Scientist: The target is a STAS/SEC14 domain-containing protein from Pontibacter, with this sequence: MTKIAELTSATGKTFLTIAYDAANNWIYNNWIGYVSPENVKLGSIAVLEAFQTHQTPYGLNDNQELVGRWDEAVDWIEQVWMPQAAAAGLRCYAHVTNQESFAAASAAEMESRTNGLFQMRIFGDMDSAKTWLKECQKSES

The starting binder is a nanobody: QLQLVESGGGLVQAGGSMRLSCAASRNISDDIMGWHRQAPGKQRELVAKIYEDDTDYADSVKGRFTISRDNTKNTVYLQMNSLKVEDTAVYYCAAYDDDTSERYWGQGTQVTVSS

Modelled complex:
């Protein structure tokens, strides 16, 4: 994978890396440690720019090493970021998380959060997420 | 380049307590450390994570389990209280090295909670 960006907090800790996976043609985001609500916004904007630059409609958002929850940022992501990502051409966005509350979410519930702008699904492991993205790529015909 | 060795597992009665330890082969103060578990027939799931002073817990263990670490001993702990039969699993210590973007796993320790 080719690194696109590395974002650091005010204390100098990397909280997000963004890479292009040329073999699979998707943007890979790795969120690391604690991420403040402000840095969630800054990182999400950088992810949007990566989609625009590489012109891929597929993303893999890795939250496995995230510590804490983004409850304060969810409204901004749903109301501001998601419409902008759809306008940039995002079609399929997979989230990987270790949090139990996401493991019970249905595909229909996740799709309703995007208002049909693009497909989004949450997975408990990387292999399932990658398999779904590959299926999404094949169904583009 | 990082070895993790879990200890402290075994058999315990429901309602009991147990403490797991994970000894690391190097300083882990800058790593994201965690405990995961895998019950028979289930996928491995997160139990707890610790990074610096920040912690996070699976909803199923919140209020019962506590992750902590002693950086002077390169050791991570999981204190498990009010144990339930559903907590029966192999428990794995995990580390994420931010510098190399590599994940490391221990071999696991069995925890069995009897009714």
């Amino acid at each position: 994978m080719t690194k696109i960006a590395e974002l650091t907090s005010a204390t100098g800790k990397t909280f997000l890396t963004i890479a292009y996976d040329a073999a699979n043609n998707w943007i890979y985001n790795n969120w690391i440690g604690y991420v403040s609500p402000e840095n969630v916004k800054l990182g999400s904007i950088a992810v949007l720019e990566a989609f625009q630059t590489h012109q891929t409609p597929y993303g893999l958002n890795d939250n496995q090493e995230l510590v804490g929850r983004w409850d304060e940022a969810v409204d901004w992501i749903e109301q501001v970021w998601m419409p902008q990502a759809a306008a940039a051409g995002l079609r399929c966005y997979a989230h990987v998380t270790n949090q139990e509350s996401f493991a019970a979410a249905s595909a229909a519930e996740m799709e309703s959060r995007t208002n049909g702008l693009f497909q989004m699904r949450i997975f408990g492991d990387m292999d399932s997420a990658k398999t779904w993205l590959k299926e999404c790529q094949k169904s583009e015909s | 380049q990082l070895q993790l060795v879990e200890s402290g597992g075994g058999l315990v009665q429901a309602g009991g307590s147990m403490r797991l330890s994970c000894a690391a082969s190097r300083n882990i103060s800058d790593d994201i450390m965690g405990w995961h578990r895998q019950a028979p027939g289930k996928q491995r799931e997160l139990v707890a994570k610790i990074y610096e002073d920040d912690t996070d817990y699976a909803d199923s263990v919140k209020g019962r389990f506590t992750i902590s670490r002693d950086n002077t001993k390169n050791t991570v702990y999981l204190q498990m209280n009010s144990l339930k039969v559903e907590d029966t699993a192999v428990y794995y210590c995990a580390a994420y090295d931010d510098d190399t973007s590599e994940r490391y796993w221990g071999q696991g320790t069995q925890v069995t909670v009897s009714s």

How does it sit on the target?

Colleague: It lies mostly against loops. With each chain numbered sequentially, rather than by an antibody scheme, the binder's Ile32, Lys49, Asp56, Tyr96 and Arg103 gather around the target loop from Gln64 to Gly68. Binder Tyr51 and Asp54 rest on target Gly33 and Tyr34, while binder Asp30 and Glu52 form salt bridges with target Lys13. The framework reaches target Arg69, Asn98 and Glu100. All structures and outcomes here are computed, with nothing measured in a lab.

Scientist: What does D54Y, in CDR2, do?

Colleague: It is predicted to stabilize the complex. Like the aspartate, the tyrosine lies against target Tyr34, but its ring probably offers a better surface for an aromatic neighbour. Other packing appears too, including binder Tyr51 against target Tyr34 and binder Ile32 against target Gly33. This variant becomes the working design.

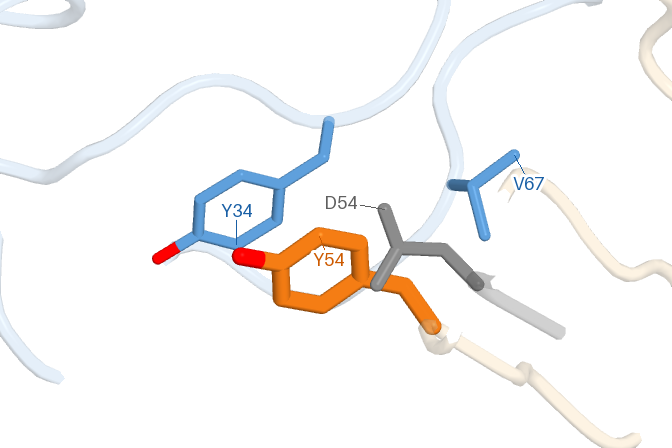
D54Y beside target Tyr34 and Val67, with the old side chain in gray, the new one in orange and target residues in blue. Each close-up shows one of several predicted models, with close polar atoms joined by dashes; some don't hold up in repeat predictions, and the text doesn't count them.

Scientist: And Y54R at the same position?

Colleague: That comes out behind in the prediction. Arginine still reaches target Tyr34, but binder Ile32 and Tyr51 lose the packing they just gained. A flexible, charged chain seems to support this patch less well than a ring, so Tyr54 stays.

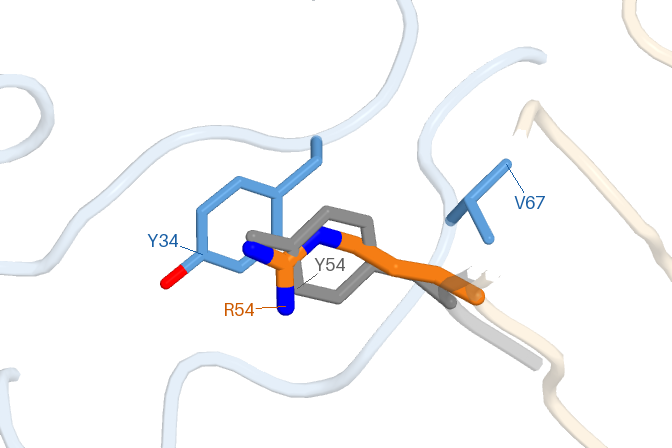
Y54R, shown with target Tyr34 and Val67.

Scientist: How does D56M fare, further along CDR2?

Colleague: Computed binding goes down sharply. The aspartate hydrogen-bonds to the backbone of target Gly68 and lies against target Val67, Gln99 and Phe102. Methionine keeps only the Val67 and Gln99 contacts. Binder Lys49 also loses its bond to the backbone of target Leu66, though it gains a salt bridge with target Glu65. Hydrophobic bulk apparently cannot replace those backbone bonds.

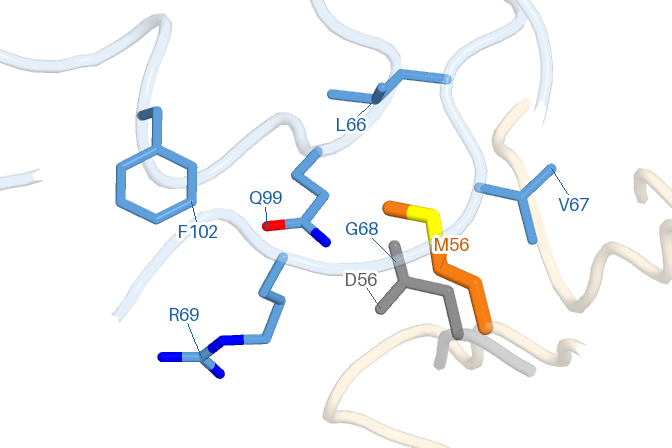
D56M among target Leu66, Val67, Gly68, Arg69, Gln99 and Phe102.

Scientist: What about R103Y in CDR3?

Colleague: The modelled interface deteriorates. Arginine forms a salt bridge with target Glu65, whereas tyrosine, though still touching it, offers a neutral hydrogen bond. That suggests the positive charge is useful beside this acidic residue.

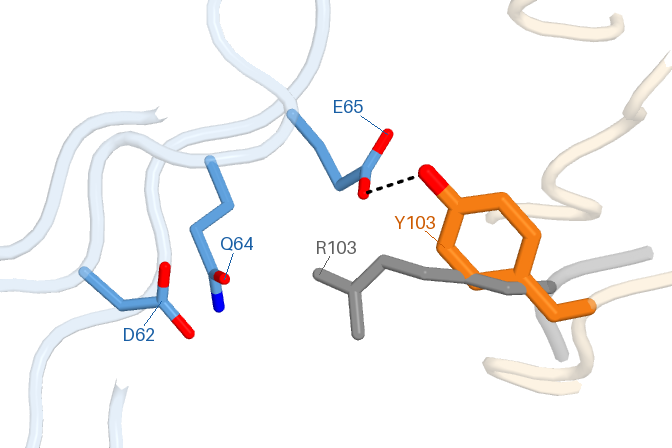
R103Y near target Asp62, Gln64 and Glu65.

Scientist: Staying in CDR3, what happens with Y96K?

Colleague: It is predicted to weaken binding greatly. The tyrosine hydrogen-bonds to target Asn30 and rests against target Ile32 and Glu65. Lysine gains a salt bridge to that glutamate but gives up the other partners, and the binder's own Ile32 loses contact with target Ile32 and Gly33. A charge pair looks like poor compensation for the ring's packing.

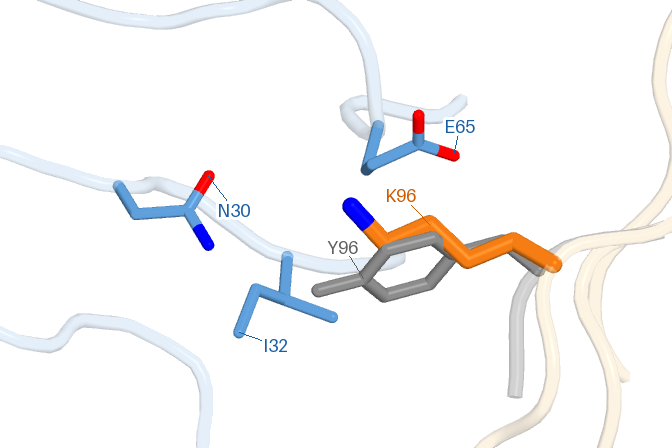
Y96K with target Asn30, Ile32 and Glu65.

Scientist: How does the CDR2 mutation Y51V compare?

Colleague: The prediction is essentially unchanged. Valine keeps the contacts with target Gly33 and Val67 and loses the one with target Tyr34, so a smaller hydrophobic side chain may be enough here. The working design retains Tyr51.

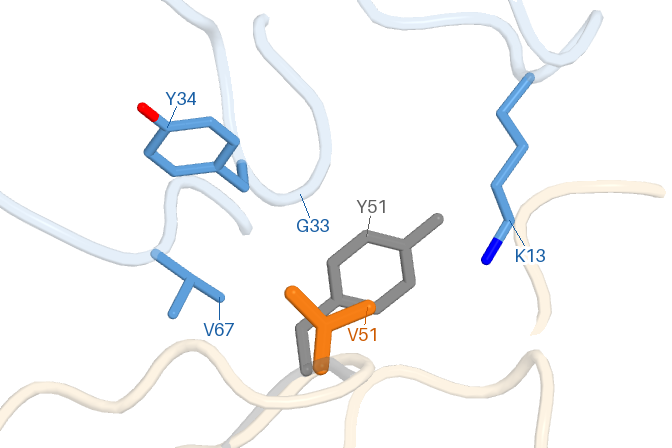
Y51V alongside target Lys13, Gly33, Tyr34 and Val67.

Scientist: What does Y54G give?

Colleague: This variant falls far behind in the prediction. Glycine removes the side chain that lay on target Tyr34 and may also loosen CDR2. The binder cannot be placed reliably on the target, so its new contacts are unknown.

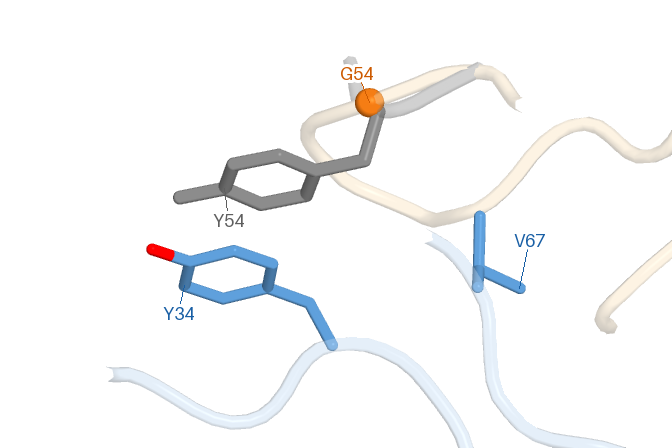
Y54G laid onto the earlier design's pose, with target Tyr34 and Val67.

Scientist: And E52Y, also in CDR2?

Colleague: Computed binding stays about level. The glutamate's salt bridge with target Lys13 gives way to a glancing contact from tyrosine, which suggests that this bridge contributes little. The mutation is not carried forward.

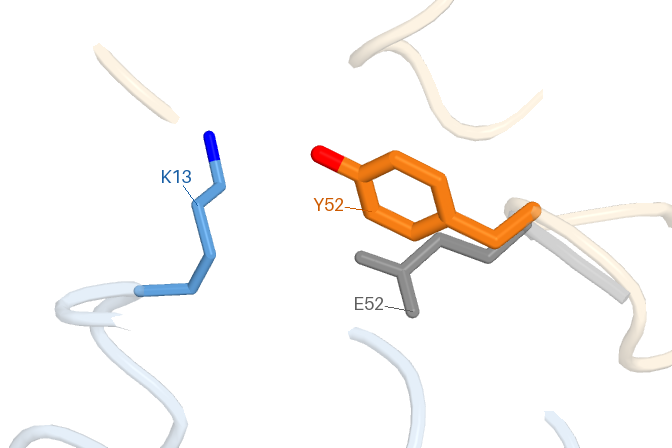
E52Y next to target Lys13.

Scientist: Back at position 54, what about Y54V?

Colleague: It is predicted to destabilize the complex. Valine keeps contact with target Tyr34 and adds target Val67, while binder Asp59 loses touch with target Ser101. Taken with the other substitutions here, this points to a preference for a broad aromatic surface, beyond simple hydrophobicity.

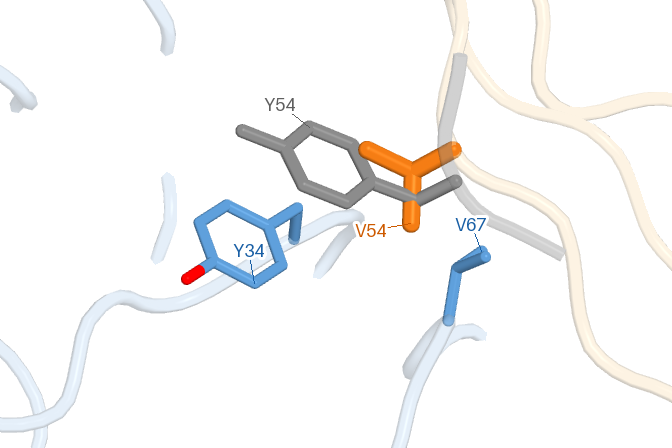
Y54V beside target Tyr34 and Val67.

Scientist: In CDR1, how does I32N turn out?

Colleague: Computed binding goes down. The binder's isoleucine sits against target Ile32, Gly33 and Glu65. Asparagine trades that packing for hydrogen bonds to the glutamate's backbone and side chain. An amide must shed water to make such bonds, and they probably do not repay the lost nonpolar contact.

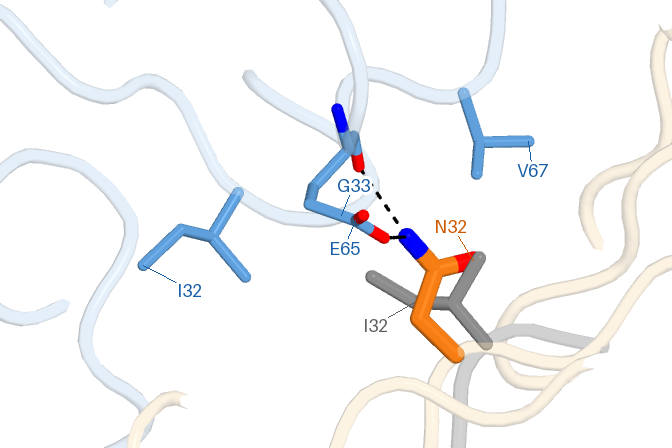
Binder mutation I32N among target Ile32, Gly33, Glu65 and Val67.

Scientist: What is the effect of D98N in CDR3?

Colleague: The modelled interface improves. Asparagine keeps the aspartate's contact with target Ile32 and adds a hydrogen bond to the backbone of target Thr14. The side chains are similar in size, but the amide can donate a hydrogen bond where the carboxylate cannot, which plausibly explains the gain. D98N joins D54Y in the working design.

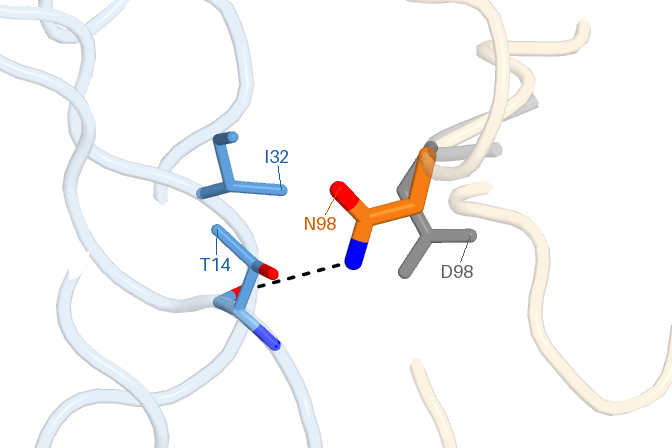
D98N with target Thr14 and Ile32.

Scientist: On that background, what does Y96N do?

Colleague: It is predicted to destabilize the complex severely. The tyrosine spans target Asn30, Ile32 and Glu65, and asparagine may be too short and polar to do so. That is tentative, since the prediction settles on no dependable arrangement for this variant.

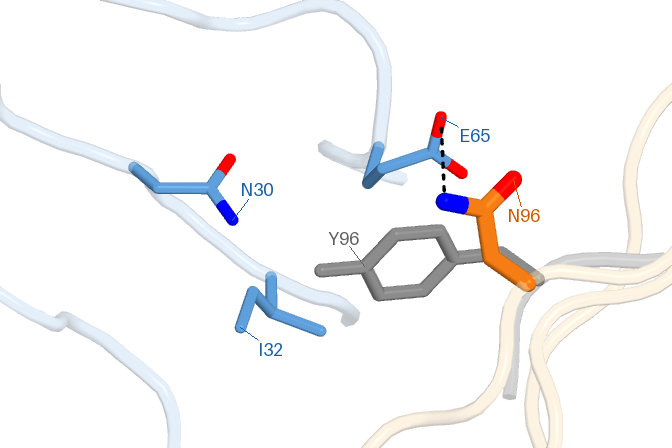
Y96N, shown with target Asn30, Ile32 and Glu65.

Scientist: And Y96K, now that the binder carries Asn98?

Colleague: Again it comes out far behind in the prediction. Lysine pairs with target Glu65 but abandons target Asn30 and Ile32, as before. Binder Asn98 also loses its new bond to target Thr14, and binder Arg103 its packing against target Glu65.

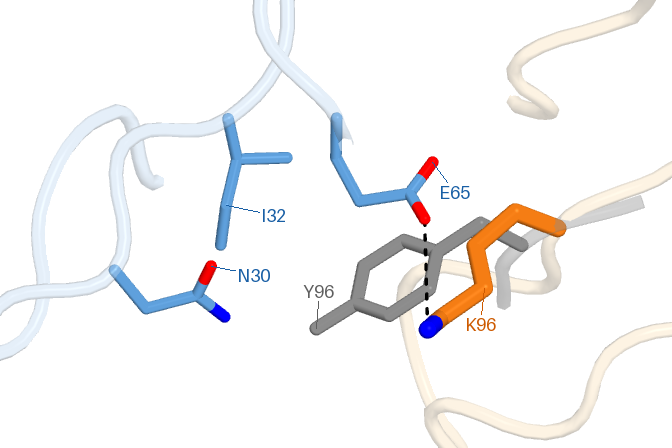
Y96K near target Asn30, Ile32 and Glu65.

Scientist: What about Y96F?

Colleague: That is predicted to weaken binding, though less than lysine or asparagine. Phenylalanine preserves the packing against target Ile32 and Glu65 but has no hydroxyl to bond with target Asn30. Binder Arg103 again loses its packing against the glutamate. The ring seems to do much of the job, with the hydroxyl helping in this background.

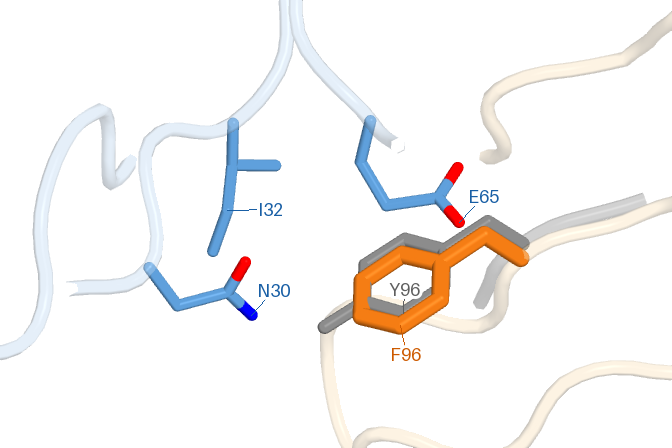
Y96F beside target Asn30, Ile32 and Glu65.

Scientist: How does A58S, in CDR2, fare?

Colleague: It draws level in the prediction. Alanine touches target Glu100, while serine makes no consistent contact with the target. That small contact appears dispensable, and the working design keeps Ala58.

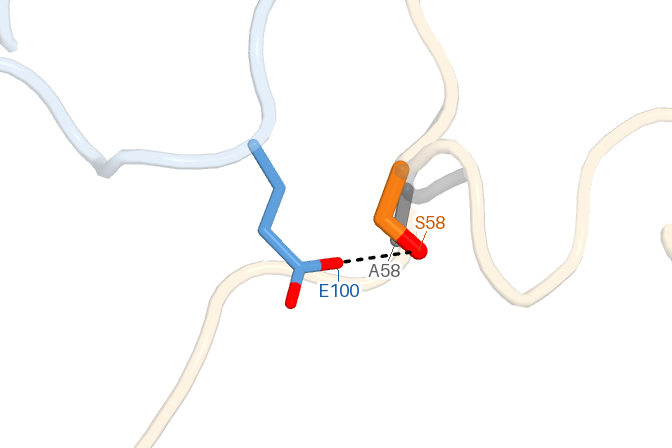
A58S with target Glu100.

Scientist: What happens with E52R?

Colleague: The modelled interface deteriorates. In the current working design the glutamate only grazes target Lys13, but arginine puts a positive charge near that lysine. Since neutral tyrosine is tolerated here, repulsion is a likelier cause than the loss of the acid.

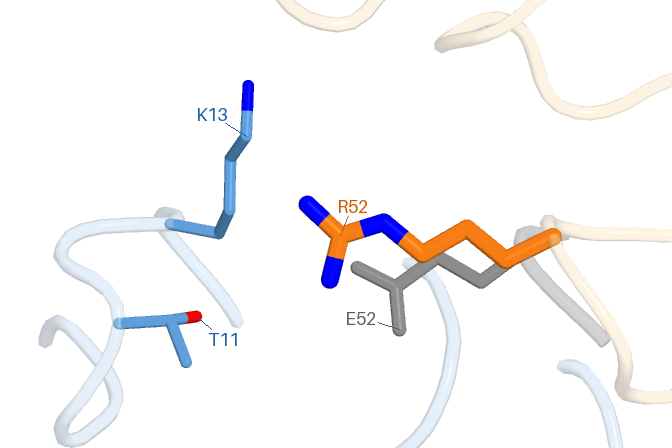
E52R near target Thr11 and Lys13.

Scientist: And I32V in CDR1?

Colleague: Computed binding goes up, and the working design takes on Val32. Isoleucine packs against target Ile32, Gly33 and Glu65, whereas valine only brushes those residues and target Val67. The contacts do not explain the gain. Perhaps a smaller side chain that is still nonpolar eases the fit.

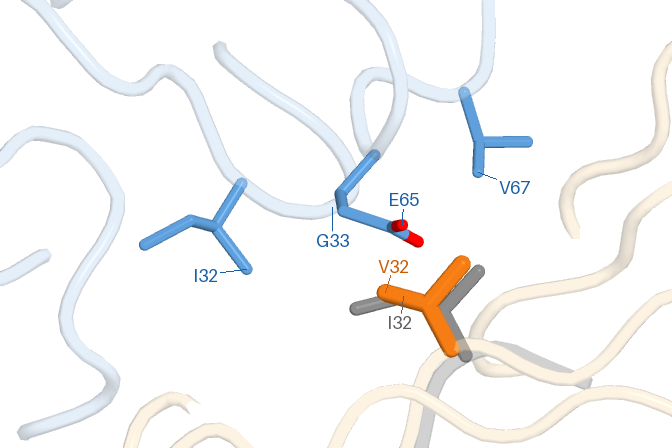
Binder mutation I32V with target Ile32, Gly33, Glu65 and Val67.

Scientist: With Val32 in the binder, what does Y96F do?

Colleague: This time computed binding hardly moves, and Tyr96 stays. Phenylalanine again keeps the packing against target Ile32 and Glu65 without the bond to target Asn30, and binder Asn98 loses contact with target Ile32. The hydroxyl's value seems to depend on its surroundings, though the contacts do not show why.

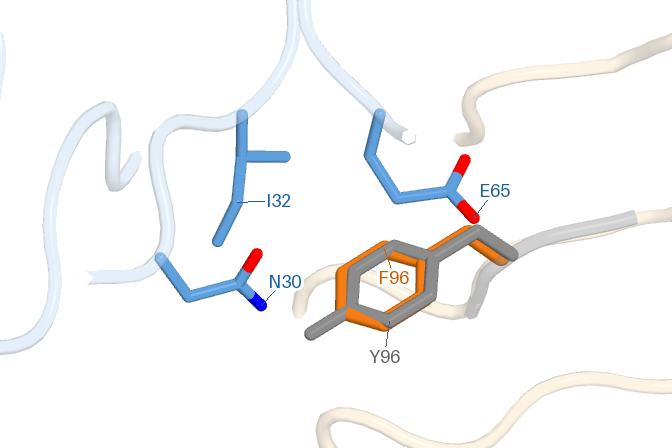
Y96F alongside target Asn30, Ile32 and Glu65.

Scientist: Which design is best overall?

Colleague: The one carrying I32V, D54Y and D98N. It comes out far ahead of the start in the prediction, and its interface is modelled with confidence. Its sequence is: QLQLVESGGGLVQAGGSMRLSCAASRNISDDVMGWHRQAPGKQRELVAKIYEDYTDYADSVKGRFTISRDNTKNTVYLQMNSLKVEDTAVYYCAAYDNDTSERYWGQGTQVTVSS

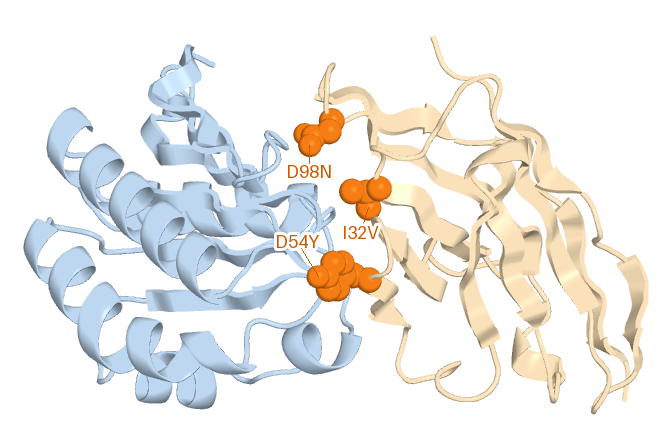
The whole final complex, with the target in pale blue, the binder in pale orange and the side chains that differ from the start as orange spheres.

Scientist: So what does this target want from a binder?

Colleague: The predictions favor aromatic rings at binder positions 54 and 96, the former against target Tyr34 and the latter against target Ile32 and Glu65. Tyrosine is the safer choice at 96, where it also bonds to target Asn30. They favor a small nonpolar side chain at binder position 32, and polar groups that reach the target's backbone: binder Asp56 to target Gly68, and binder Asn98 to target Thr14. Binder Arg103 supplies a positive charge for target Asp62 and Glu65.

Binder Lys49 also bonds to the target's backbone, and binder Asp30 pairs with target Lys13, but no variant tests their importance. Binder positions 51, 52 and 58 look more forgiving, accepting valine, tyrosine and serine respectively.

On the binder, the predictions argue against removing the ring at 54 or 96, and against methionine at 56, asparagine at 32, tyrosine at 103 or a positive charge at 52. A new salt bridge or hydrogen bond is not enough in itself: the favored one, from binder Asn98, comes with the existing packing intact.